The target is a bacterial Roadblock/LAMTOR2 domain-containing protein, or possibly one domain of it.

Target sequence: MTTGALKTKLFSISDNVRYVAIYTDDKLISGEKPSIENTSTSESDKYEELIVNPTLLKLVTQRGNIDCGGVEYVIIKYGSFFEFMMSIKNGHVSVRVESHSNIMEIAKNIQEIVKASGFYFDWP

The site is mostly helical, combining hydrophobic and aromatic target residues such as Y47, I51 and L59 with polar and charged ones such as E43, T55, K58 and R63. The binder is a 65-residue miniprotein that meets it with strands and a loop.

Starting binder sequence: SIYLWRVDATATDRKGRVLSLTDEHPTDVDPSKVPVYEEFTVLVLDPNGEVALRIDVVVEYIGEQ

Folding the sequences together gives this model.
């Protein structure tokens, strides 16, 4: 599966998925809801996905490893949306979801898709 | 161009335990197009919607490499 195919599958989870970003192997692909043809990653997206989000994931991973059995994913409730993040091989996935959504159900679907994608850690 | 960015992040759990880290990111993120300094707080919630972790974040542009 390509990163483009993974992005498309993640958008298909719900109409409430507003944004998907996939960072792996020093490459970032991102997009807003597919009804808008947007083919380039904005500087704001790069700021979040290359600087902010990697540090947040690193910190919560270090914290989770102390006495919480690690971390599977992170959900942040921002004022305007939920942001789901999880680590993948050599990077991470970020998904922004509308505030009125059942975020736990969407998170389960995101996790299932990502784990089956071939981008999640080494598989047997 | 390669621009150097720094993120300082400090997590505090509900027992008051603290973990900090500093990351530096040499990236192509252009400091003329985004904030060069930003402070914010992230609240990580448990399944009941209560705060499990508070993360205080400082993002700062340091210079061009």
């Amino acid at each position: 599966m390509t990163t483009g195919a993974l992005k498309t599958k993640l958008f298909s989870i719900s109409d409430n998925v507003r944004y998907v970003a996939i960072y792996t192997d020093d490459k970032l692909i991102s997009g807003e809801k597919p009804s808008i043809e947007n083919t380039s990653t904005s500087e704001s997206d790069k700021y979040e996905e290359l600087i902010v989000n990697p540090t947040l994931l690193k910190l919560v991973t270090q914290r989770g490893n102390i006495d919480c059995g690690g971390v599977e994913y992170v959900i942040i409730k921002y004022g305007s949306f939920f942001e789901f993040m999880m680590s993948i091989k050599n990077g991470h996935v970020s998904v922004r979801v509308e505030s009125h959504s059942n975020i736990m159900e969407i998170a389960k679907n995101i996790q299932e898709i990502v784990k089956a994608s071939g981008f999640y850690f080494d598989w047997p | 161009s390669i621009y150097l960015w720094r993120v300082d992040a400090t997590a505090t759990d509900r027992k008051g335990r603290v973990l900090s880290l500093t990351d530096e990111h040499p990236t192509d993120v252009d400091p003329s197009k985004v904030p060069v300094y930003e402070e914010f707080t992230v609240l990580v919630l448990d399944p009941n919607g209560e705060v499990a972790l508070r993360i205080d974040v400082v993002v700062e542009y340091i210079g061009e490499q």

Every structure and outcome here is computed rather than measured, by modelling the complex and assessing its interface. Each mutant is made from, and compared with, the current lead, meaning the best design so far. All mutations are in the binder.

## D23P

What happens when proline replaces D23 in the binder's second strand?

Result: The mutant ranks lower than the starting design. D23 forms a hydrogen bond with target T55 and a salt bridge with target K58. Proline still rests against T55, but it has no charge or polar side chain, and both bonds disappear.

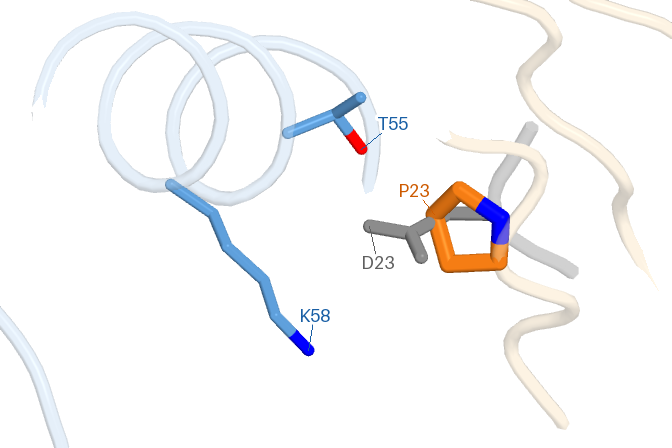
D23P beside target T55 and K58, with the old side chain in gray, the new one in orange and target residues in blue. Each close-up shows one of several predicted models, with close polar atoms joined by dashes; some don't hold up in repeat predictions, and the text doesn't count them.

## V59R

How does arginine fare in place of V59, in the fourth strand?

Result: Predicted binding is far weaker. Valine lies against the ring of target Y47, whereas the mutant cannot be placed reliably on the target. A long, charged side chain probably fits poorly into this compact hydrophobic contact.

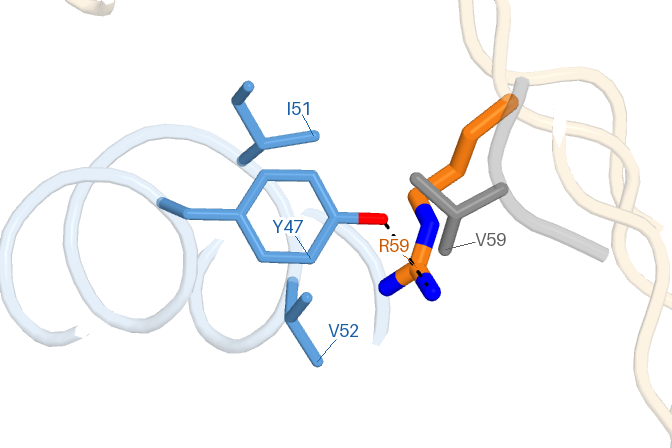
V59R with target Y47, I51 and V52.

## D13H

What does histidine do at binder position 13, in the first strand?

Result: D13H ranks lower. Aspartate makes a salt bridge with target R63; histidine stays against R63 but offers a hydrogen bond instead. Packing shifts too: binder A9 replaces A11 against target L59, and binder V59 replaces V7 against target I51. Binder R17 no longer sits near the like charge of R63, but that relief apparently does not make up for the lost charge pair.

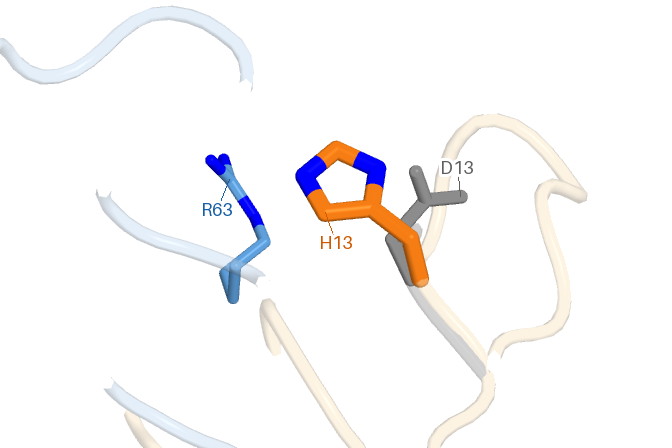
D13H and target R63, with the old binder overlaid on the new pose.

## W5S

What if W5, in the binder's first strand, becomes serine?

Result: The mutant is predicted to bind much more weakly. Tryptophan spans target Y47 and I51, and with serine the binding arrangement becomes uncertain. A small polar side chain presumably leaves that hydrophobic patch uncovered.

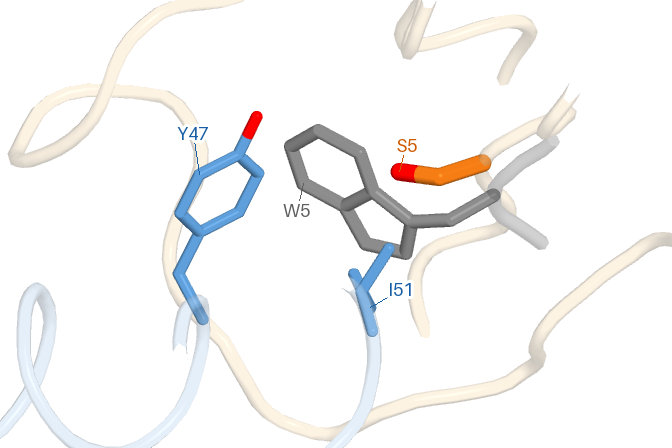
W5S with target Y47 and I51.

## W5I

And if the same tryptophan becomes isoleucine?

Result: W5I ranks lower, though the drop is smaller than with serine. Again no dependable model of the complex emerges, so isoleucine's contacts are unknown. The two mutants suggest that hydrophobic character helps beside target Y47 and I51, and that tryptophan's broad ring adds something more.

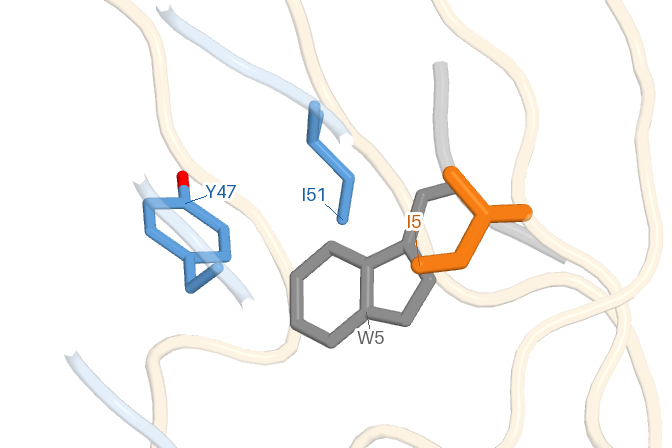
W5I with target Y47 and I51.

## H25A

What follows from changing H25, in the binder's second strand, to alanine?

Result: Binding is predicted to weaken. Histidine hydrogen-bonds to target T55 and to the backbone of target L50 and I51, while also leaning on I51. Alanine makes no lasting contact, and the hydrogen bond from binder D23 to T55 is lost as well, along with some nearby packing. Histidine seems to suit this spot by supplying both a ring and polar atoms.

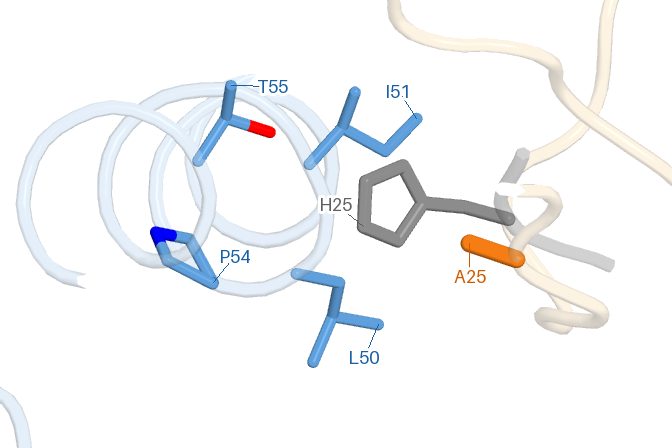
H25A with target L50, I51, P54 and T55.

## K33N

How does asparagine compare with K33 in the binder's loop?

Result: It ranks lower. Both lysine and asparagine lie against target E43, so the contacts do not explain the difference. Losing a positive charge near that glutamate is one possible cause.

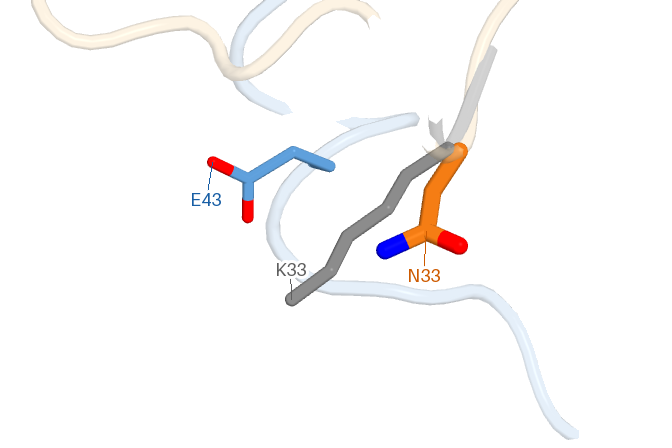
K33N beside target E43.

## V29K

What is the effect of lysine in place of V29, in the same loop?

Result: V29K ranks far lower. Valine nestles against target K46, Y47 and I51, and the prediction for lysine settles on no clear arrangement. Its length may crowd the patch, and its charge may repel K46.

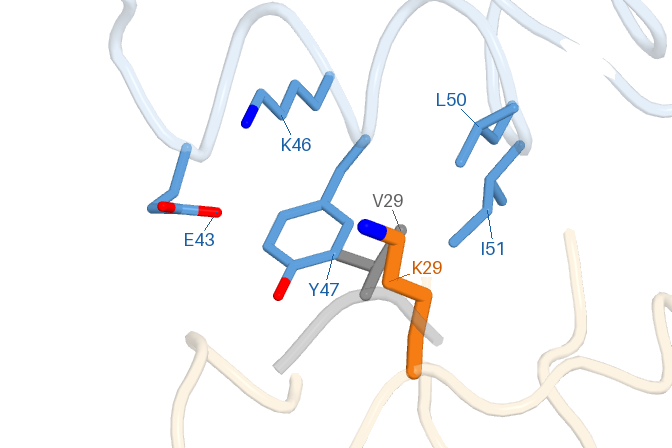
V29K with target E43, K46, Y47, L50 and I51.

## A11Y

What happens when A11, in the binder's first strand, becomes tyrosine?

Result: Much weaker binding is predicted. Alanine's methyl group sits against target L59, while the mutant's position on the target is unresolved. There is probably too little room between strand and helix for an aromatic ring.

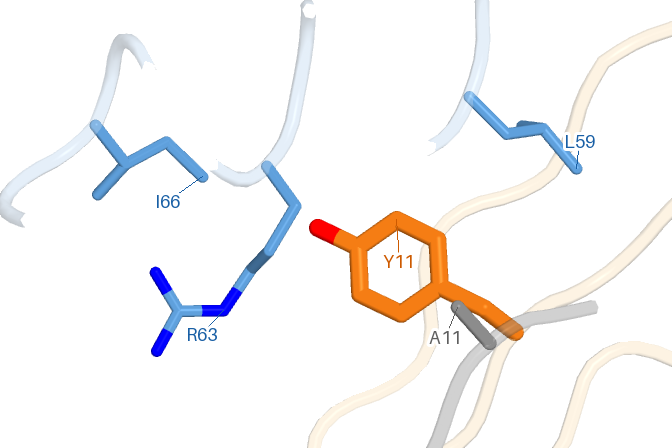
A11Y with target L59, R63 and I66.

## Y61L

How does leucine fare in place of Y61, in the binder's fourth strand?

Result: The mutant ranks higher and becomes the current lead, so Y61L is carried forward. Neither tyrosine nor leucine touches the target consistently, which leaves the gain unexplained by contacts. An indirect effect on the binder's own sheet is possible.

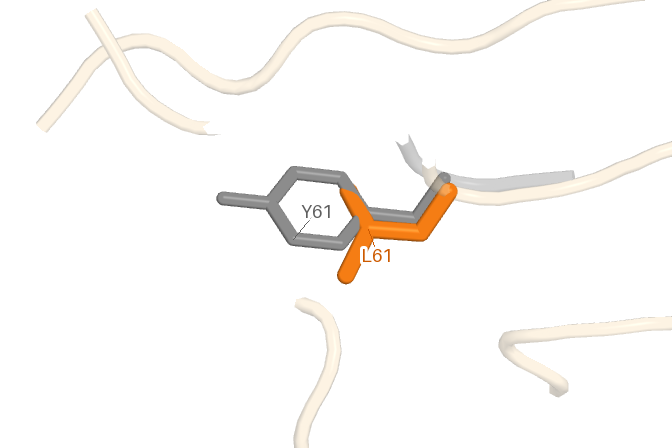
Y61L, with no target residue near enough to be drawn.

## D23F

What does phenylalanine do in place of binder D23?

Result: D23F ranks far lower than the current lead. The modelled complex is too uncertain to read, but phenylalanine cannot reproduce aspartate's hydrogen bond to target T55 or its salt bridge with target K58. Together with D23P, this suggests that the position depends on polar, acidic chemistry.

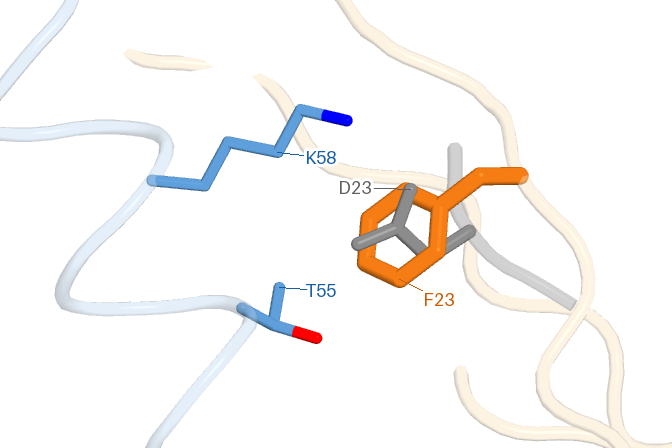
D23F with target T55 and K58.

## V7T

What if V7, in the binder's first strand, becomes threonine?

Result: Predicted binding is about the same, and the mutation is not kept. Valine touches target I51 and T55; the similarly shaped threonine loses I51 but keeps T55 and adds a hydrogen bond to it. Meanwhile binder D23 loses its hydrogen bond to T55, binder L21 its contact there, and binder H25 its bond to the target L50 backbone. The gain and losses appear to cancel.

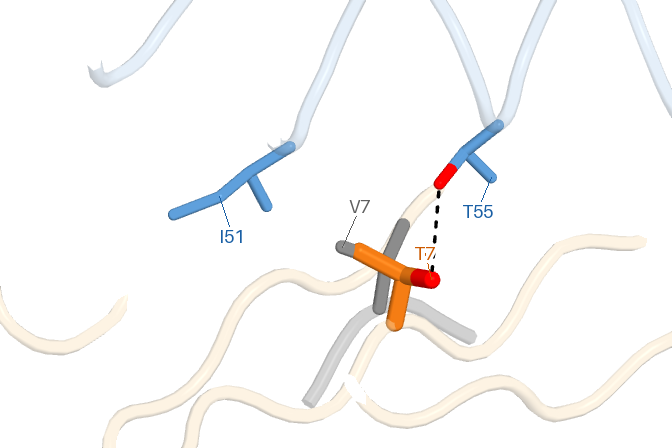
V7T with target I51 and T55.

## P47E

What comes of replacing P47, in a binder loop, with glutamate?

Result: The mutant is predicted to bind far more tightly, and P47E joins Y61L in the current lead. Proline has no stable contact with the target, and glutamate only grazes target M104.

The larger change is in the binder's third strand. There V42 gains contact with target Y78, V44 meets target V74, and L43 forms a backbone-to-backbone hydrogen bond with target K77. Proline restricts backbone shape, so removing it may free this strand to pair with the target's strand. That could matter more than the glutamate itself, though no other substitution here tests the idea.

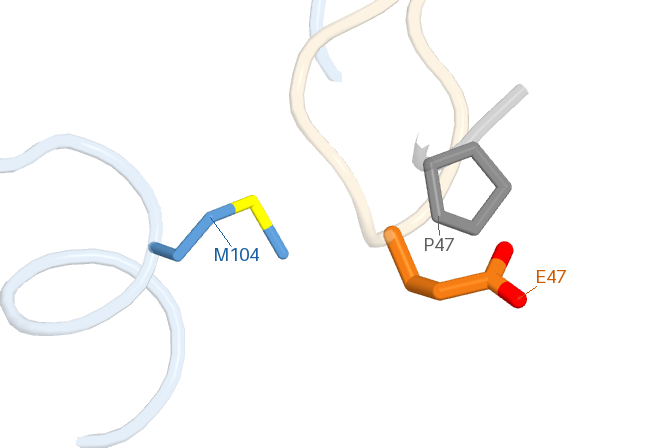
P47E near target M104.

## V29S

How does serine compare with valine at binder position 29?

Result: It ranks far lower, and the binder has no well-defined placement. Serine is unlikely to replace valine's packing against target K46, Y47 and I51. Since both a small neutral residue and a long charged one do badly, lost hydrophobic contact is a likelier common cause than crowding or repulsion.

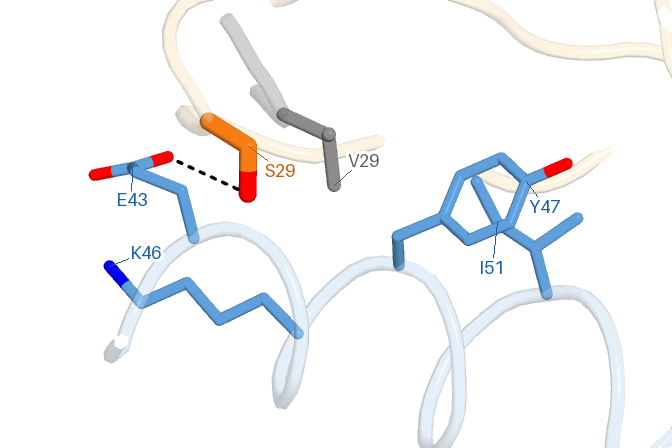
V29S with target E43, K46, Y47 and I51.

## A9I

What happens when A9, in the binder's first strand, becomes isoleucine?

Result: Predicted binding weakens sharply. Alanine only brushes target T55 and L59, which might suggest a gap to fill, yet isoleucine yields no trustworthy complex. The space is probably too shallow for a larger, branched side chain.

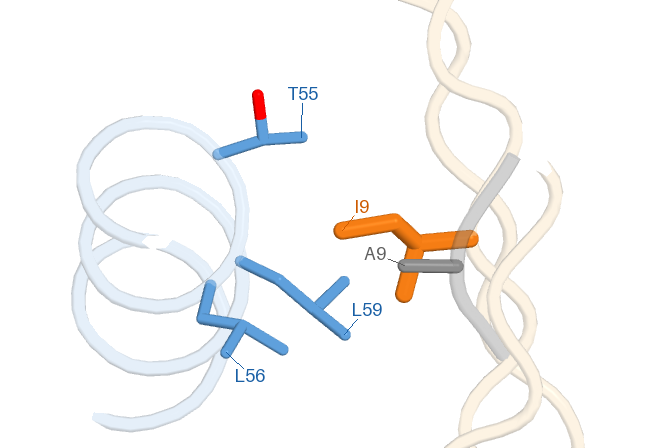
A9I with target T55, L56 and L59.

## L19P

What is the effect of proline in place of L19, in the binder's second strand?

Result: L19P ranks far lower. Leucine fits against target L59, Q62 and R63, whereas proline just skims the first two. Some contacts appear elsewhere, but binder W5, V7 and A11 lose their hold on target Y47, I51 and L59, respectively. Proline lacks a backbone NH and may distort the sheet, which would account for such distant changes.

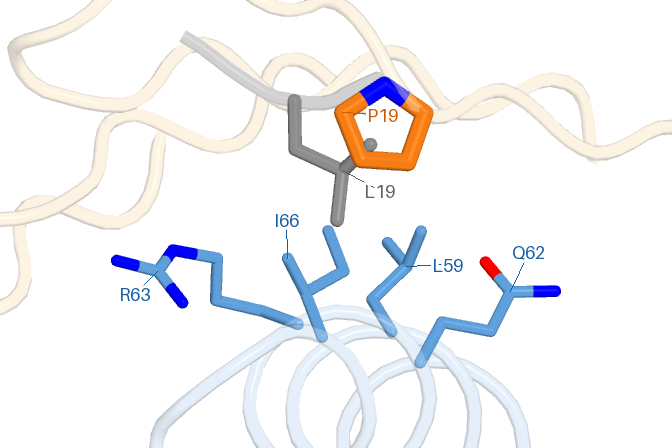
L19P with target L59, Q62, R63 and I66.

## A11E

What does glutamate do in place of binder A11?

Result: The mutant is predicted to bind far more weakly. Glutamate keeps alanine's contact with target L59 and adds a salt bridge with target R63. However, binder V7 leaves target I51, binder L19 leaves L59, and binder D23 loses its hydrogen bond to target T55. As with tyrosine, extra bulk here seems to disturb the surrounding fit, at a cost the salt bridge does not repay.

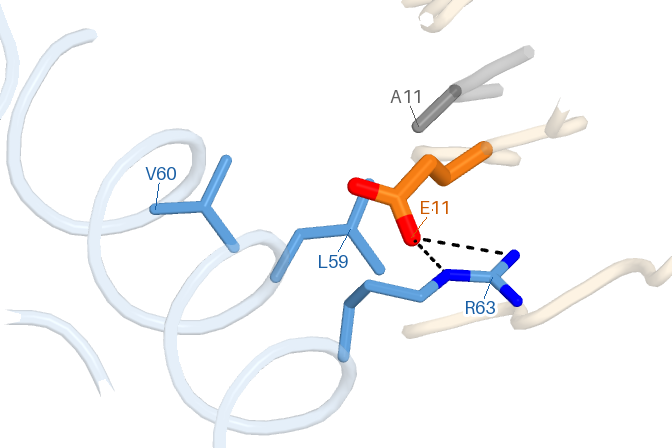
A11E with target L59, V60 and R63.

## L43E

What if L43, in the binder's third strand, becomes glutamate?

Result: L43E ranks higher and is added to the current lead. The backbone hydrogen bond to target K77 persists, while binder V42 loses contact with target L56, so the contacts offer no clear reason for the gain. A negative charge near K77 may help, although no salt bridge is seen.

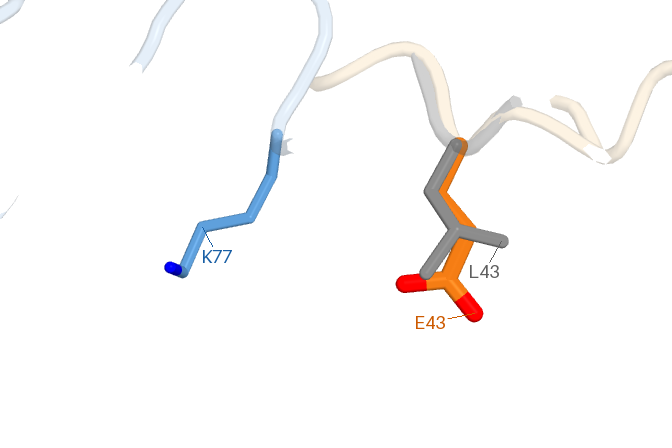
L43E beside target K77.

## V59F

How does phenylalanine fare in place of binder V59?

Result: Far weaker binding is predicted, and the mutation is dropped. Valine sits against target Y47, but the mutant cannot be positioned with confidence. Because hydrophobic phenylalanine and charged arginine both rank far lower, size is the likely shared problem.

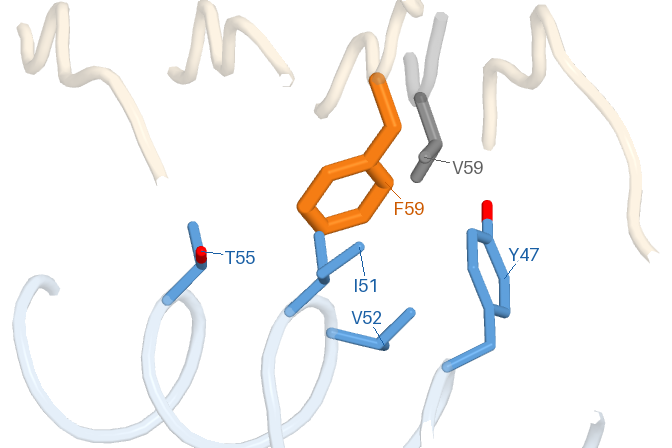
V59F with target Y47, I51, V52 and T55.

## The best design

The best design carries P47E + L43E + Y61L. It ranks far higher than the starting design, and its interface is predicted with confidence.

Final binder sequence: SIYLWRVDATATDRKGRVLSLTDEHPTDVDPSKVPVYEEFTVEVLDENGEVALRIDVVVELIGEQ

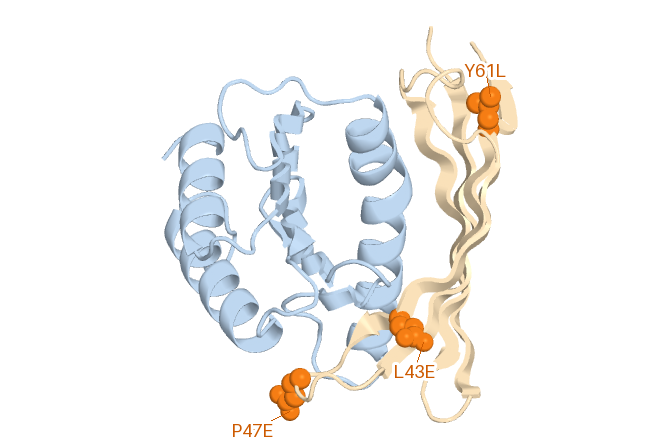
The whole final complex, with the target in pale blue, the binder in pale orange and the side chains changed by P47E + L43E + Y61L as orange spheres.

## What does this target want from a binder?

The predictions favor a close hydrophobic fit over target Y47, I51 and L59. On the binder, that means a broad aromatic ring at position 5, compact valines at 29 and 59, leucine at 19, and small alanines at 9 and 11. Position 7 accepts valine or threonine.

Around this core, they favor matched polar partners: binder D13 for target R63, binder D23 for target T55 and K58, and binder H25 for T55 and the nearby helix backbone. Lysine is preferred to asparagine at binder position 33, beside target E43.

They also favor pairing the binder's third strand with the target's strand. In the best design, binder E43 and L45 form backbone hydrogen bonds with target K77 and I75, respectively, while binder V42, V44 and L45 add hydrophobic packing. Glutamate ranks higher than the original residues at binder positions 43 and 47, as does leucine at 61, though the reasons are less certain.

The changes to avoid in the binder, on these predictions, are added bulk at 9, 11 or 59, polar replacements at 5 or 29, loss of the polar partners at 13, 23 or 25, and proline at 19, 23 or 47.